Q: What problem does this site pose to a binder?

A: The target is a phage integrase SAM-like domain-containing protein from Parabacteroides. Its binding surface is mostly helical and chemically mixed. Phe6, Val7, Phe11 and Ala14 form a greasy patch, while Arg15, Lys16, Arg17, Arg29, Arg34 and Arg37 crowd around it with positive charge, relieved here and there by acids such as Asp10, Glu18 and Asp26. A binder has to cover the grease and also answer the charge. The starting design is an 85-residue minibinder that uses two helices, helix 2 and helix 3, followed by a long, acid-rich loop. All the structures and outcomes described here are computer predictions; none has been measured in an experiment.

Target sequence: MTQNIFVYMDFQVARKREAGKDSTADLYRVVRNRLYRFWKGASLQWTDITTAMVDDFGGSLRAEGLAVNTVNSYLSSFRALCHTALREGLPGPACDPFAGLHLKREE
Starting binder sequence: QTRAELAKRALHRAIREAERRSSDPYRVNAAVTFAAFAIARKHGVPIEDLAEIVVTYAGRGDDKPPPSFHGDDDDDDAADDDDDQ

The two are predicted to dock like this:
């Protein structure tokens, strides 16, 4: 359907909002806007999502002062969106850009 | 001139109409996003022709504060992750 990840994320936010799943929609929108500010452009393609890009994005979130569990939650949501896209027949990232990341909540 | 230009003009009109109908930015953004897909289909153009308008518009404004892990009504969607399967 679309190759622009921001369009896909905006679509998923709208779908969740329409379904009354406001908590999920809010989380997806927060992640989408953080990613949008990080990327500094209106077009993010599936081929741009690499391990290095995901690591740099996580670093930018920590540079904002976000707690580890918050950063992990945002990256987990981004991973879930990528997996949803693959399930829906979109290309998705070429390799698993989340390999080796520990995204579980910490105390 | 082109189908893409007609679609872009239609989307700008849809944005103005969505803003007129609601002051809630989350509802406006959802309406604009759905309108873009409908307009692309109507004009026979790929959604990519409208992407910059949609993405730039939806990226405006303040975000809600990060949720305090409180997803009581949509946990299954956020946990729909294939690496556990």

Q: What happens when the binder's valine 55 changes to serine and its aspartate 80 to glutamate?

A: Val55, on helix 3, lies against the target's Phe6, Val7, Tyr36 and Ala42, and its backbone hydrogen-bonds to Arg32. Asp80, in the loop, has no steady partner. The mutant is predicted to diminish binding severely, so the starting design remains the baseline. The model no longer settles on a placement for the binder. A likely reason is that serine is smaller and more polar than valine, a poor match for a greasy pocket.

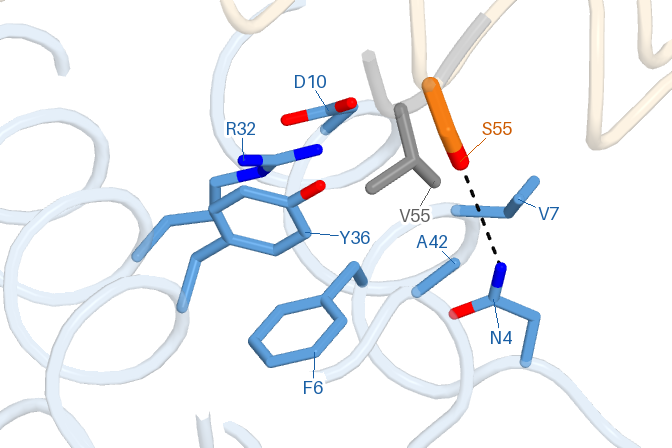
Valine 55 to serine, with the old side chain in gray, the new one in orange and the target's Phe6, Val7, Arg32, Tyr36 and Ala42 among the residues in blue. Each close-up shows one of several predicted models, with close polar atoms joined by dashes; a bond that most other predictions lack is treated as absent in the text.

Q: What if two loop positions become aromatic, alanine 79 to phenylalanine and aspartate 83 to tyrosine?

A: Neither old residue holds steady contact with the target. This mutant is expected to enhance affinity, and it becomes the baseline. Phe79 now lies against the target's Leu27, Ser73, Ser76 and Ser77, and Tyr83 against Asn72, Ser73 and Ser76. The whole pose also shifts: the binder's Arg27 gains a salt bridge with Asp22 while sitting near the like-charged Arg17, and Pro66 trades Tyr74 for Asp26. The added aromatic surface may help, but the two edits can't be separated from each other or from the shift.

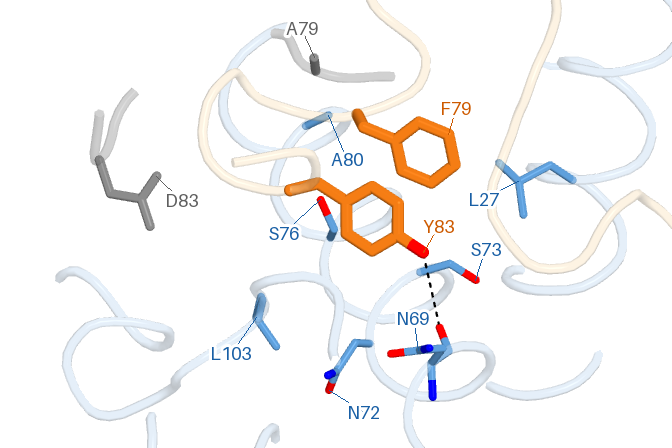
Aspartate 83 to tyrosine and alanine 79 to phenylalanine, the old binder laid onto the new pose, near the target's Leu27, Asn72, Ser73 and Ser76.

Q: Does the loop prefer lysine 64 to arginine together with phenylalanine 79 to tyrosine?

A: Lys64 only grazes the target's Val30, while Phe79 covers Leu27 and three serines. The mutant is predicted to leave binding about where it was, and the baseline stays. Arg64 grazes Arg29 and Val30, and Tyr79 keeps Leu27 but not the serines. Elsewhere the binder's Asp80 gains a hydrogen bond to His83, and Arg60 loses its backbone bond to Arg29. Tyrosine is still aromatic, which may be why so little changes.

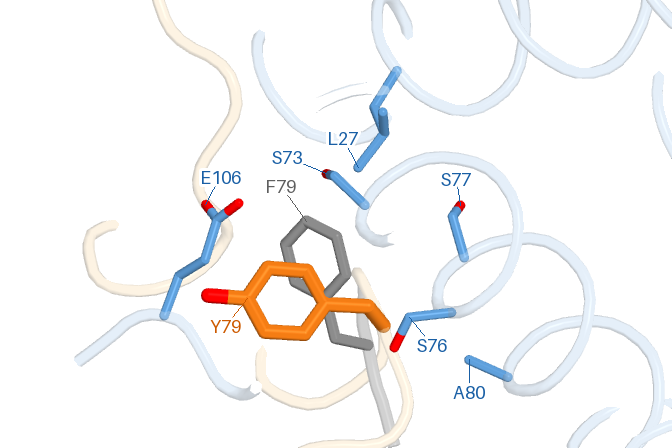
Phenylalanine 79 to tyrosine, with the target's Leu27, Ser73, Ser76 and Ser77 among the residues drawn.

Q: How does the binder fare with glutamate 48 to leucine and phenylalanine 69 to aspartate?

A: Glu48, on helix 3, hydrogen-bonds to the target's Thr2 and to the backbone of Gln3, and rests against Thr2. Phe69, in the loop, just brushes Thr70 and Ser73. The mutant is expected to reduce affinity drastically; the baseline stands. No dependable placement emerges. Leucine can't make the hydrogen bonds that glutamate's side chain made, a plausible cause, though the edit at 69 may share the blame.

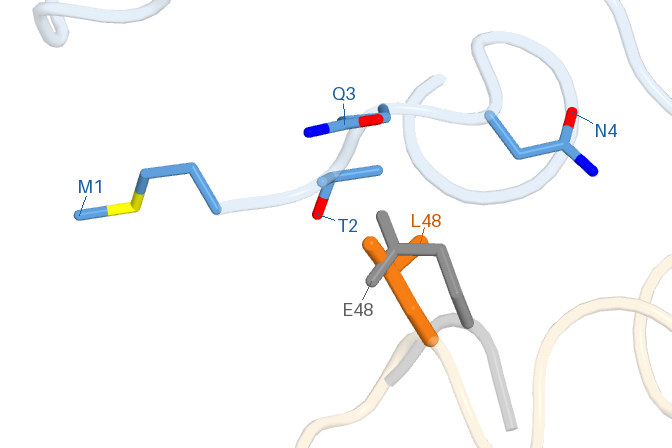
Glutamate 48 to leucine, beside the target's Met1, Thr2, Gln3 and Asn4.

Q: What follows from four edits at once: phenylalanine 34 to alanine, glycine 59 to glutamine, lysine 64 to alanine and alanine 78 to leucine?

A: Phe34, on helix 2, spreads over the target's Phe11, Ala14, Arg15 and Glu18. The others have marginal roles: Gly59 near Arg29, Arg32 and Asn33, Lys64 near Val30, and Ala78 near Thr24, Leu27, Tyr28, Ser77 and Ala80. Binding is predicted to diminish greatly, and the baseline is kept. The model can't place this mutant with confidence. Losing the large ring at 34 may well matter, but four edits together leave the cause open.

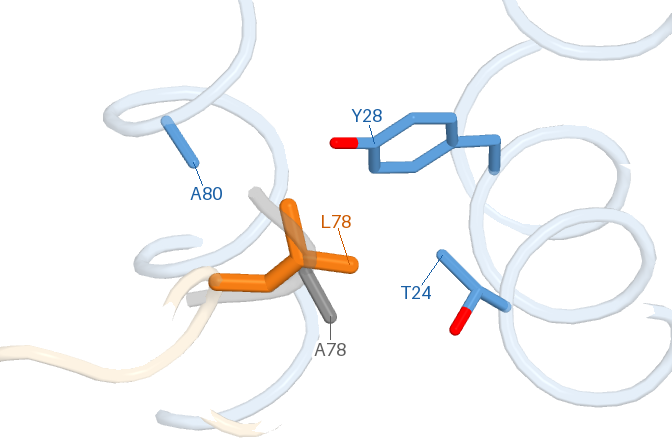
Alanine 78 to leucine, with the target's Thr24, Tyr28 and Ala80.

Q: And phenylalanine 34 to tyrosine, valine 55 to alanine, lysine 64 to tyrosine and tyrosine 83 to lysine?

A: Phe34 and Val55 both cover greasy parts of the target, Phe34 around Phe11 and Ala14 and Val55 around Phe6, Val7 and Tyr36. Lys64 merely skims Val30, and Tyr83 lies against Asn72, Ser73 and Ser76. The mutant is expected to reduce affinity by a wide margin and is dropped. Its placement is too uncertain to read new contacts from. Alanine fills less space than valine, which may contribute, but no single edit can be blamed.

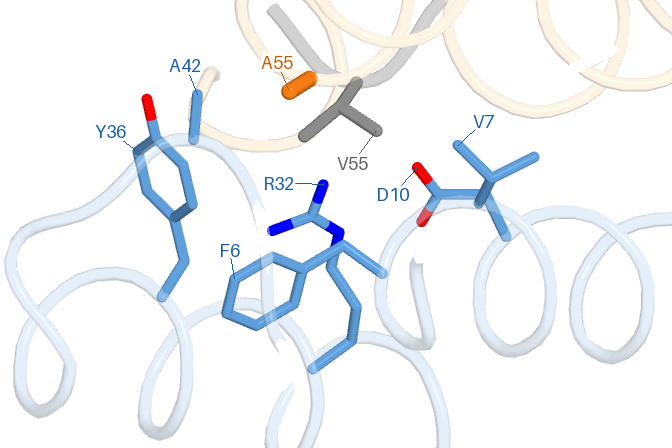
Valine 55 to alanine, with the target's Phe6, Val7, Arg32, Tyr36 and Ala42 among the residues drawn.

Q: Can charge on the two helices be rearranged, with tyrosine 26 to arginine on helix 2 and glutamate 48 to aspartate on helix 3?

A: Tyr26 rests on the target's Arg17 and Arg29, and Glu48 bonds to Thr2 and to the backbone of Gln3. The mutant is predicted to boost binding and becomes the new baseline. Arg26 forms a salt bridge with Asp26, though it also sits beside the like-charged Arg17. Asp48 keeps every contact Glu48 had. The binder's Arg27 gives up its salt bridge with Asp22, and Thr33 moves off Phe11. The new salt bridge at 26 is a reasonable explanation, not an isolated one.

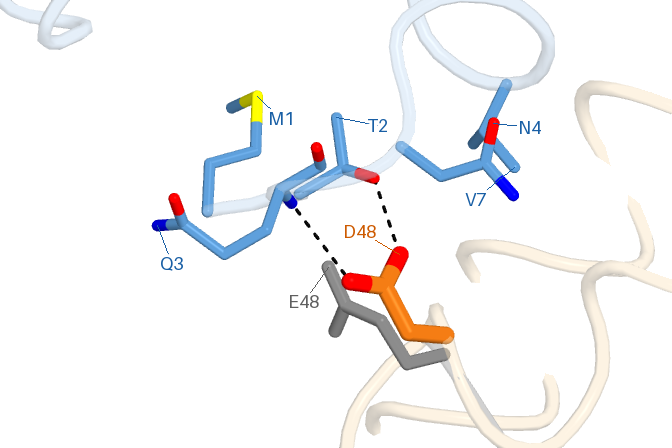
Glutamate 48 to aspartate, near the target's Met1, Thr2, Gln3, Asn4 and Val7.

Q: What do aspartate 80 to glycine and tyrosine 83 to leucine do in the loop?

A: In the current baseline, Asp80 makes a salt bridge with the target's Arg79 and a hydrogen bond to His83, while Tyr83 no longer has a steady partner. Predicted affinity is essentially unchanged, so the baseline holds. Gly80 just skims the target's Ala80, and Leu83 just skims Arg79. The binder's Asp77 picks up a salt bridge with Arg87, which may offset the charge pairing lost at 80.

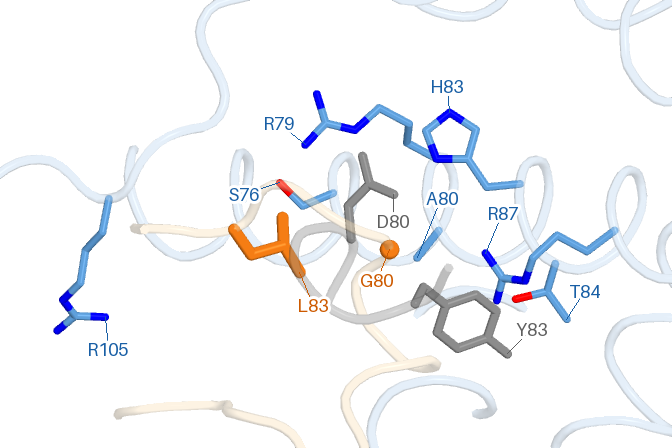
Aspartate 80 to glycine and tyrosine 83 to leucine, near the target's Arg79, Ala80, His83 and Arg87.

Q: How does the site respond to phenylalanine 34 to isoleucine and aspartate 75 to serine?

A: Phe34 covers the target's Phe11, Ala14, Arg15 and Glu18. Asp75, in the loop, pairs with Lys21 and hydrogen-bonds to Thr24. This mutant is expected to reduce affinity, and the baseline is unchanged. Ile34 reaches only Ala14 and Glu18, and Ser75 has no steady contact. The binder's Asp77, Phe79 and Asp80 each lose a contact as well. Serine has no charge to offer Lys21, and isoleucine has no ring to cover Phe11; either could account for the drop.

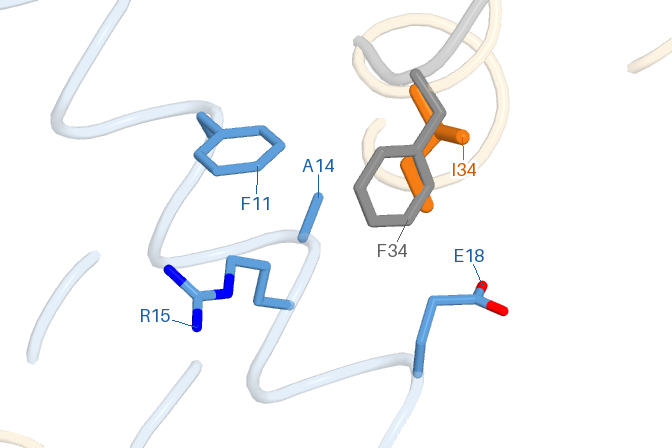
Phenylalanine 34 to isoleucine, beside the target's Phe11, Ala14, Arg15 and Glu18.

Q: What about isoleucine 47 to glycine, aspartate 75 to glutamate, aspartate 80 to alanine and tyrosine 83 to glutamate?

A: Ile47, on helix 3, sits against the target's Thr2. Asp75 pairs with Lys21, Asp80 pairs with Arg79, and Tyr83 is idle. Binding is predicted to diminish steeply; the baseline stays. Gly47 only skims Met1, and the new residues at 75, 80 and 83 find no steady partners. Neighbouring Asp48 loses all its contacts with Thr2 and Gln3, while the binder's Phe37 gains Met1. Removing isoleucine's side chain may loosen this end of the interface, but the edits are not separable.

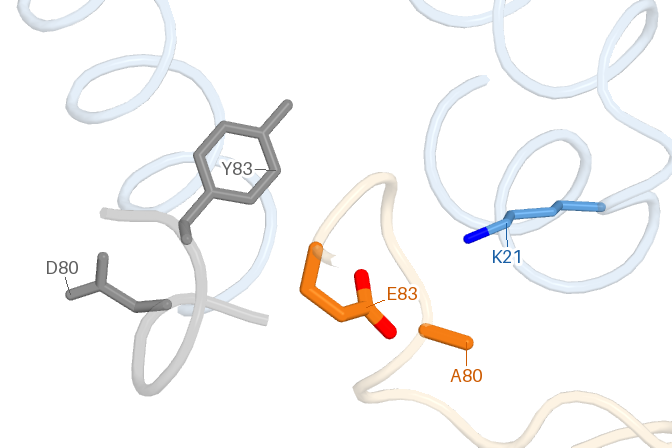
Aspartate 80 to alanine and tyrosine 83 to glutamate, the old binder laid onto the new pose, with the target's Lys21.

Q: Does the binder tolerate phenylalanine 34 to tyrosine, lysine 64 to leucine, phenylalanine 69 to tryptophan and aspartate 84 to glutamate?

A: Phe34 is the main contact here, lying over the target's Phe11, Ala14, Arg15 and Glu18. Lys64 and Phe69 make slight contact with Val30 and Ser73, and Asp84 makes none that lasts. The mutant is expected to reduce affinity, so it isn't carried forward. Tyr34 keeps all but Arg15, and the other three remain marginal or idle. Gains appear elsewhere, including a salt bridge from the binder's Asp77 to Arg87. The contacts don't explain the drop.

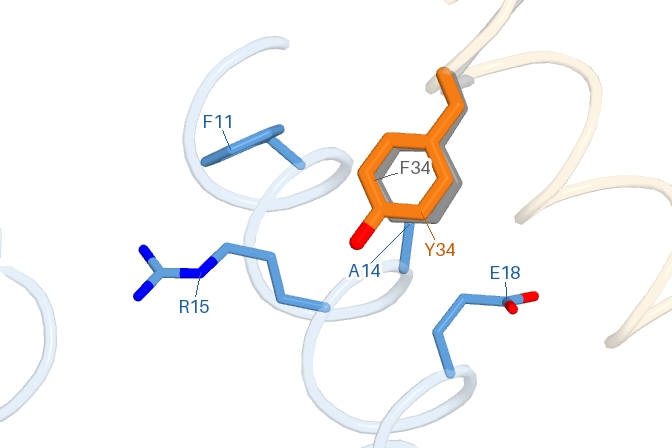
Phenylalanine 34 to tyrosine, beside the target's Phe11, Ala14, Arg15 and Glu18.

Q: What comes of arginine 26 to lysine, valine 55 to tryptophan, proline 66 to valine and glycine 71 to histidine?

A: Arg26 has its salt bridge with the target's Asp26, and Val55 fills the space by Phe6, Val7 and Tyr36. Pro66 lies on Val30, and Gly71 touches Ser23 lightly. The mutant is predicted to diminish binding very strongly, and the baseline remains. The model gives no trustworthy placement. Tryptophan is much bulkier than valine and may not fit, though the other edits could also contribute.

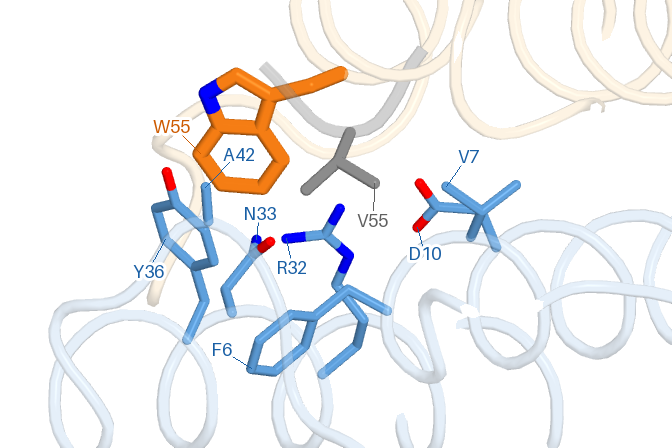
Valine 55 to tryptophan, with the target's Phe6, Val7, Arg32, Asn33 and Tyr36 among the residues drawn.

Q: Is there room for phenylalanine 37 to tyrosine and aspartate 72 to histidine?

A: Phe37, on helix 2, touches the target's Val7 and Phe11, and Asp72, in the loop, touches Ser23. Predicted binding hardly moves, and the baseline is retained. Tyr37 keeps Phe11 but loses Val7, and His72 barely reaches Ser23. The binder's Thr33 regains Phe11, while Asp48 and Ala51 gain contacts with Asn4. These small gains may balance the small losses.

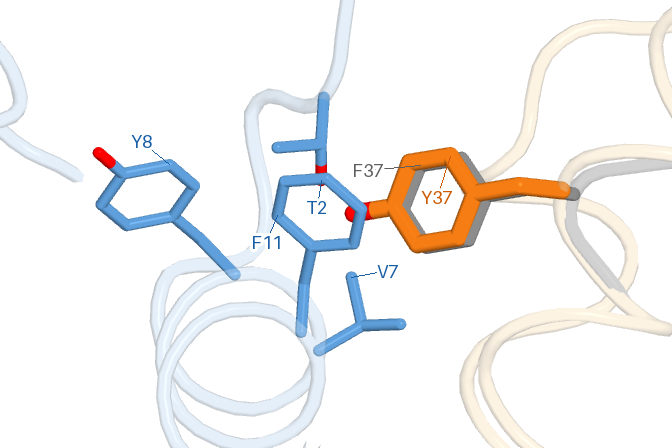
Phenylalanine 37 to tyrosine, near the target's Thr2, Val7, Tyr8 and Phe11.

Q: What if asparagine 29 becomes glutamate and valine 55 becomes glutamine?

A: Asn29, on helix 2, grazes the target's Arg29, and Val55 sits in its usual place against Phe6, Val7 and Tyr36. This mutant is expected to reduce affinity, and the baseline stands. Glu29 does form a salt bridge with Arg29, but it lies close to the like-charged Asp10. Gln55 makes only faint contacts, and the backbone bonds from the binder's Ala58 and Arg60 to Arg29 disappear. Polar glutamine probably suits the greasy pocket less well than valine.

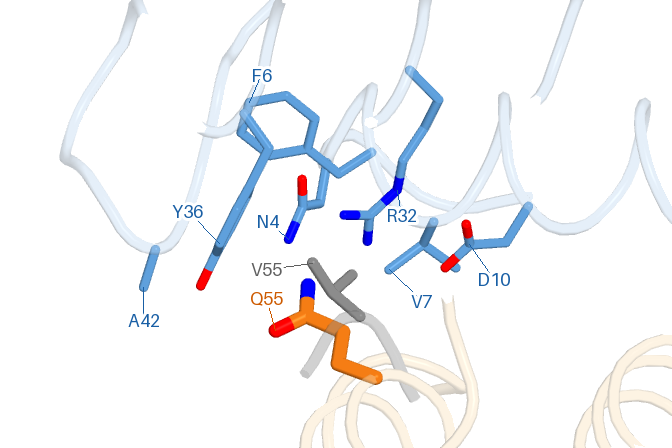
Valine 55 to glutamine, with the target's Asn4, Phe6, Val7, Arg32 and Tyr36 among the residues drawn.

Q: How do phenylalanine 34 to leucine and aspartate 62 to glycine compare?

A: Phe34 covers the target's Phe11, Ala14, Arg15 and Glu18, while Asp62, in the loop, hydrogen-bonds to Arg29 through its backbone. The mutant is predicted to bind about as well as the baseline, which is kept. Leu34 holds Phe11, Ala14 and Glu18, and Gly62 keeps the backbone bond. The binder's Asp80 loses Arg79. Leucine is still greasy and fairly large, which may be why position 34 accepts it here.

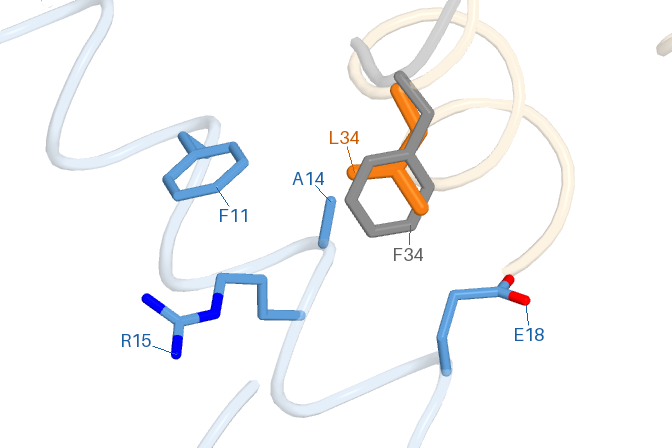
Phenylalanine 34 to leucine, beside the target's Phe11, Ala14, Arg15 and Glu18.

Q: What do four loop edits do together: glycine 61 to serine, aspartate 62 to serine, proline 65 to leucine and aspartate 80 to glycine?

A: Gly61 and Pro65 make only light contact, Asp62 bonds to the target's Arg29 through its backbone, and Asp80 pairs with Arg79. The mutant is expected to enhance affinity and becomes the baseline. Ser61 rests on Arg29 and its backbone bonds to Asn33 and Arg37; the backbone of Ser62 reaches Arg29 and Asn33; Leu65 lies against Asp26 and Val30. Gly80 has no steady contact. The binder's Asp63 also settles against Arg34 and Arg37. Leucine's greasy side chain suits Val30, but the credit belongs to the group.

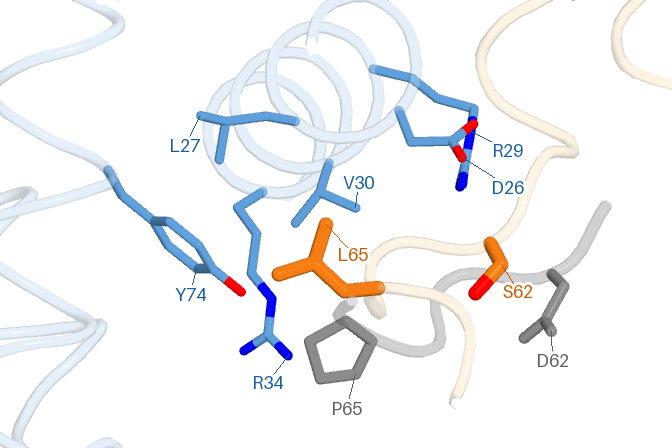
Proline 65 to leucine and aspartate 62 to serine, near the target's Asp26, Arg29, Val30 and Arg34.

Q: And aspartate 48 to glutamate, glutamate 52 to asparagine, leucine 65 to phenylalanine and aspartate 74 to glutamate?

A: Asp48 holds the target's Thr2 and the backbone of Gln3, and Leu65 covers Asp26 and Val30. Glu52 and Asp74 make slight contact with Ala42 and Lys21. Binding is predicted to diminish sharply, and the baseline is kept. The pose shifts. Glu48 preserves the old contacts, but Phe65 has no steady partner, and Ser61 loses Arg29 and Asn33. The larger ring at 65 may fit poorly, though the shift blurs any single cause.

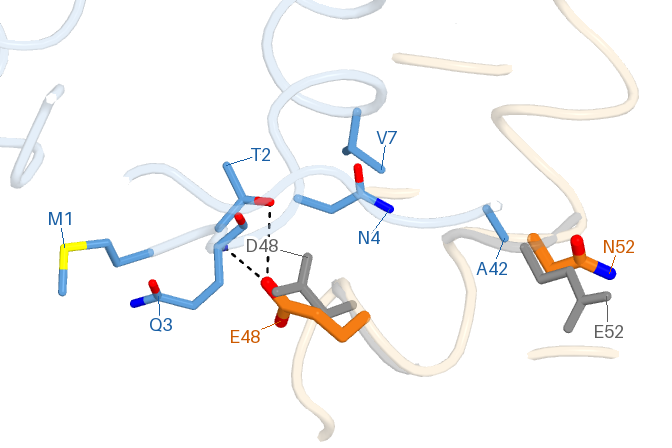
Aspartate 48 to glutamate and glutamate 52 to asparagine, near the target's Thr2, Gln3, Asn4 and Ala42.

Q: Which design comes out best overall?

A: It is the mutant with serine 61, serine 62, leucine 65 and glycine 80, which also carries arginine 26, aspartate 48, phenylalanine 79 and tyrosine 83 from earlier rounds. It is predicted to bind far better than the starting design.

Final binder sequence: QTRAELAKRALHRAIREAERRSSDPRRVNAAVTFAAFAIARKHGVPIDDLAEIVVTYAGRSSDKLPPSFHGDDDDDDAFGDDYDQ

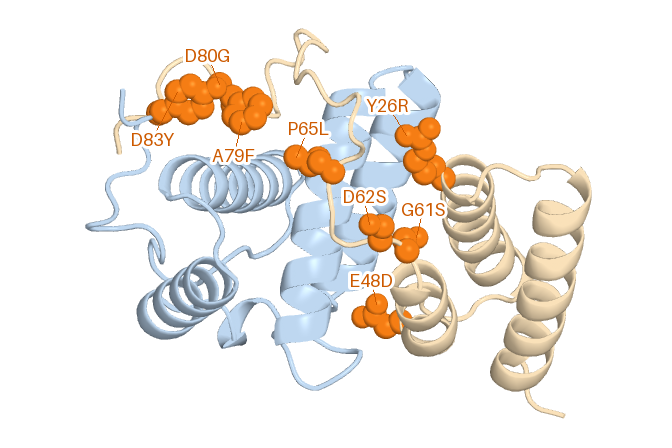
The whole final complex, with the target in pale blue, the binder in pale orange and the side chains that differ from the start as orange spheres.

Q: What does this target want from a binder?

A: The predictions favor a greasy core with charge around it. Position 55 is the most consistent: serine, alanine, tryptophan and glutamine all appear in mutants that fall, so a mid-sized greasy valine looks best against Phe6, Val7 and Tyr36, although none of these edits was tried alone. Position 34 wants a large greasy side chain over Phe11 and Ala14. Phenylalanine is the safe choice and leucine seems tolerated, while alanine, isoleucine and tyrosine appear only in weaker mutants. Position 37 accepts phenylalanine or tyrosine.

At position 48, an acid holds Thr2 and Gln3, and leucine is best avoided. Aspartate and glutamate make the same contacts, so the preference between them is unsettled. Arginine at 26 can pair with Asp26. In the loop, Asp75 answers Lys16 and Lys21, and both replacements tried there lose contact. Asp63 faces Arg34 and Arg37, but was never varied. Leucine at 65 suits Val30 better than phenylalanine appears to. The aromatics at 79 and 83 arrived with a predicted gain, yet have no steady contact in the final model, so their value remains uncertain. The main things to avoid are polar or badly sized side chains in the greasy pocket and the loss of acids that face the target's lysines and arginines.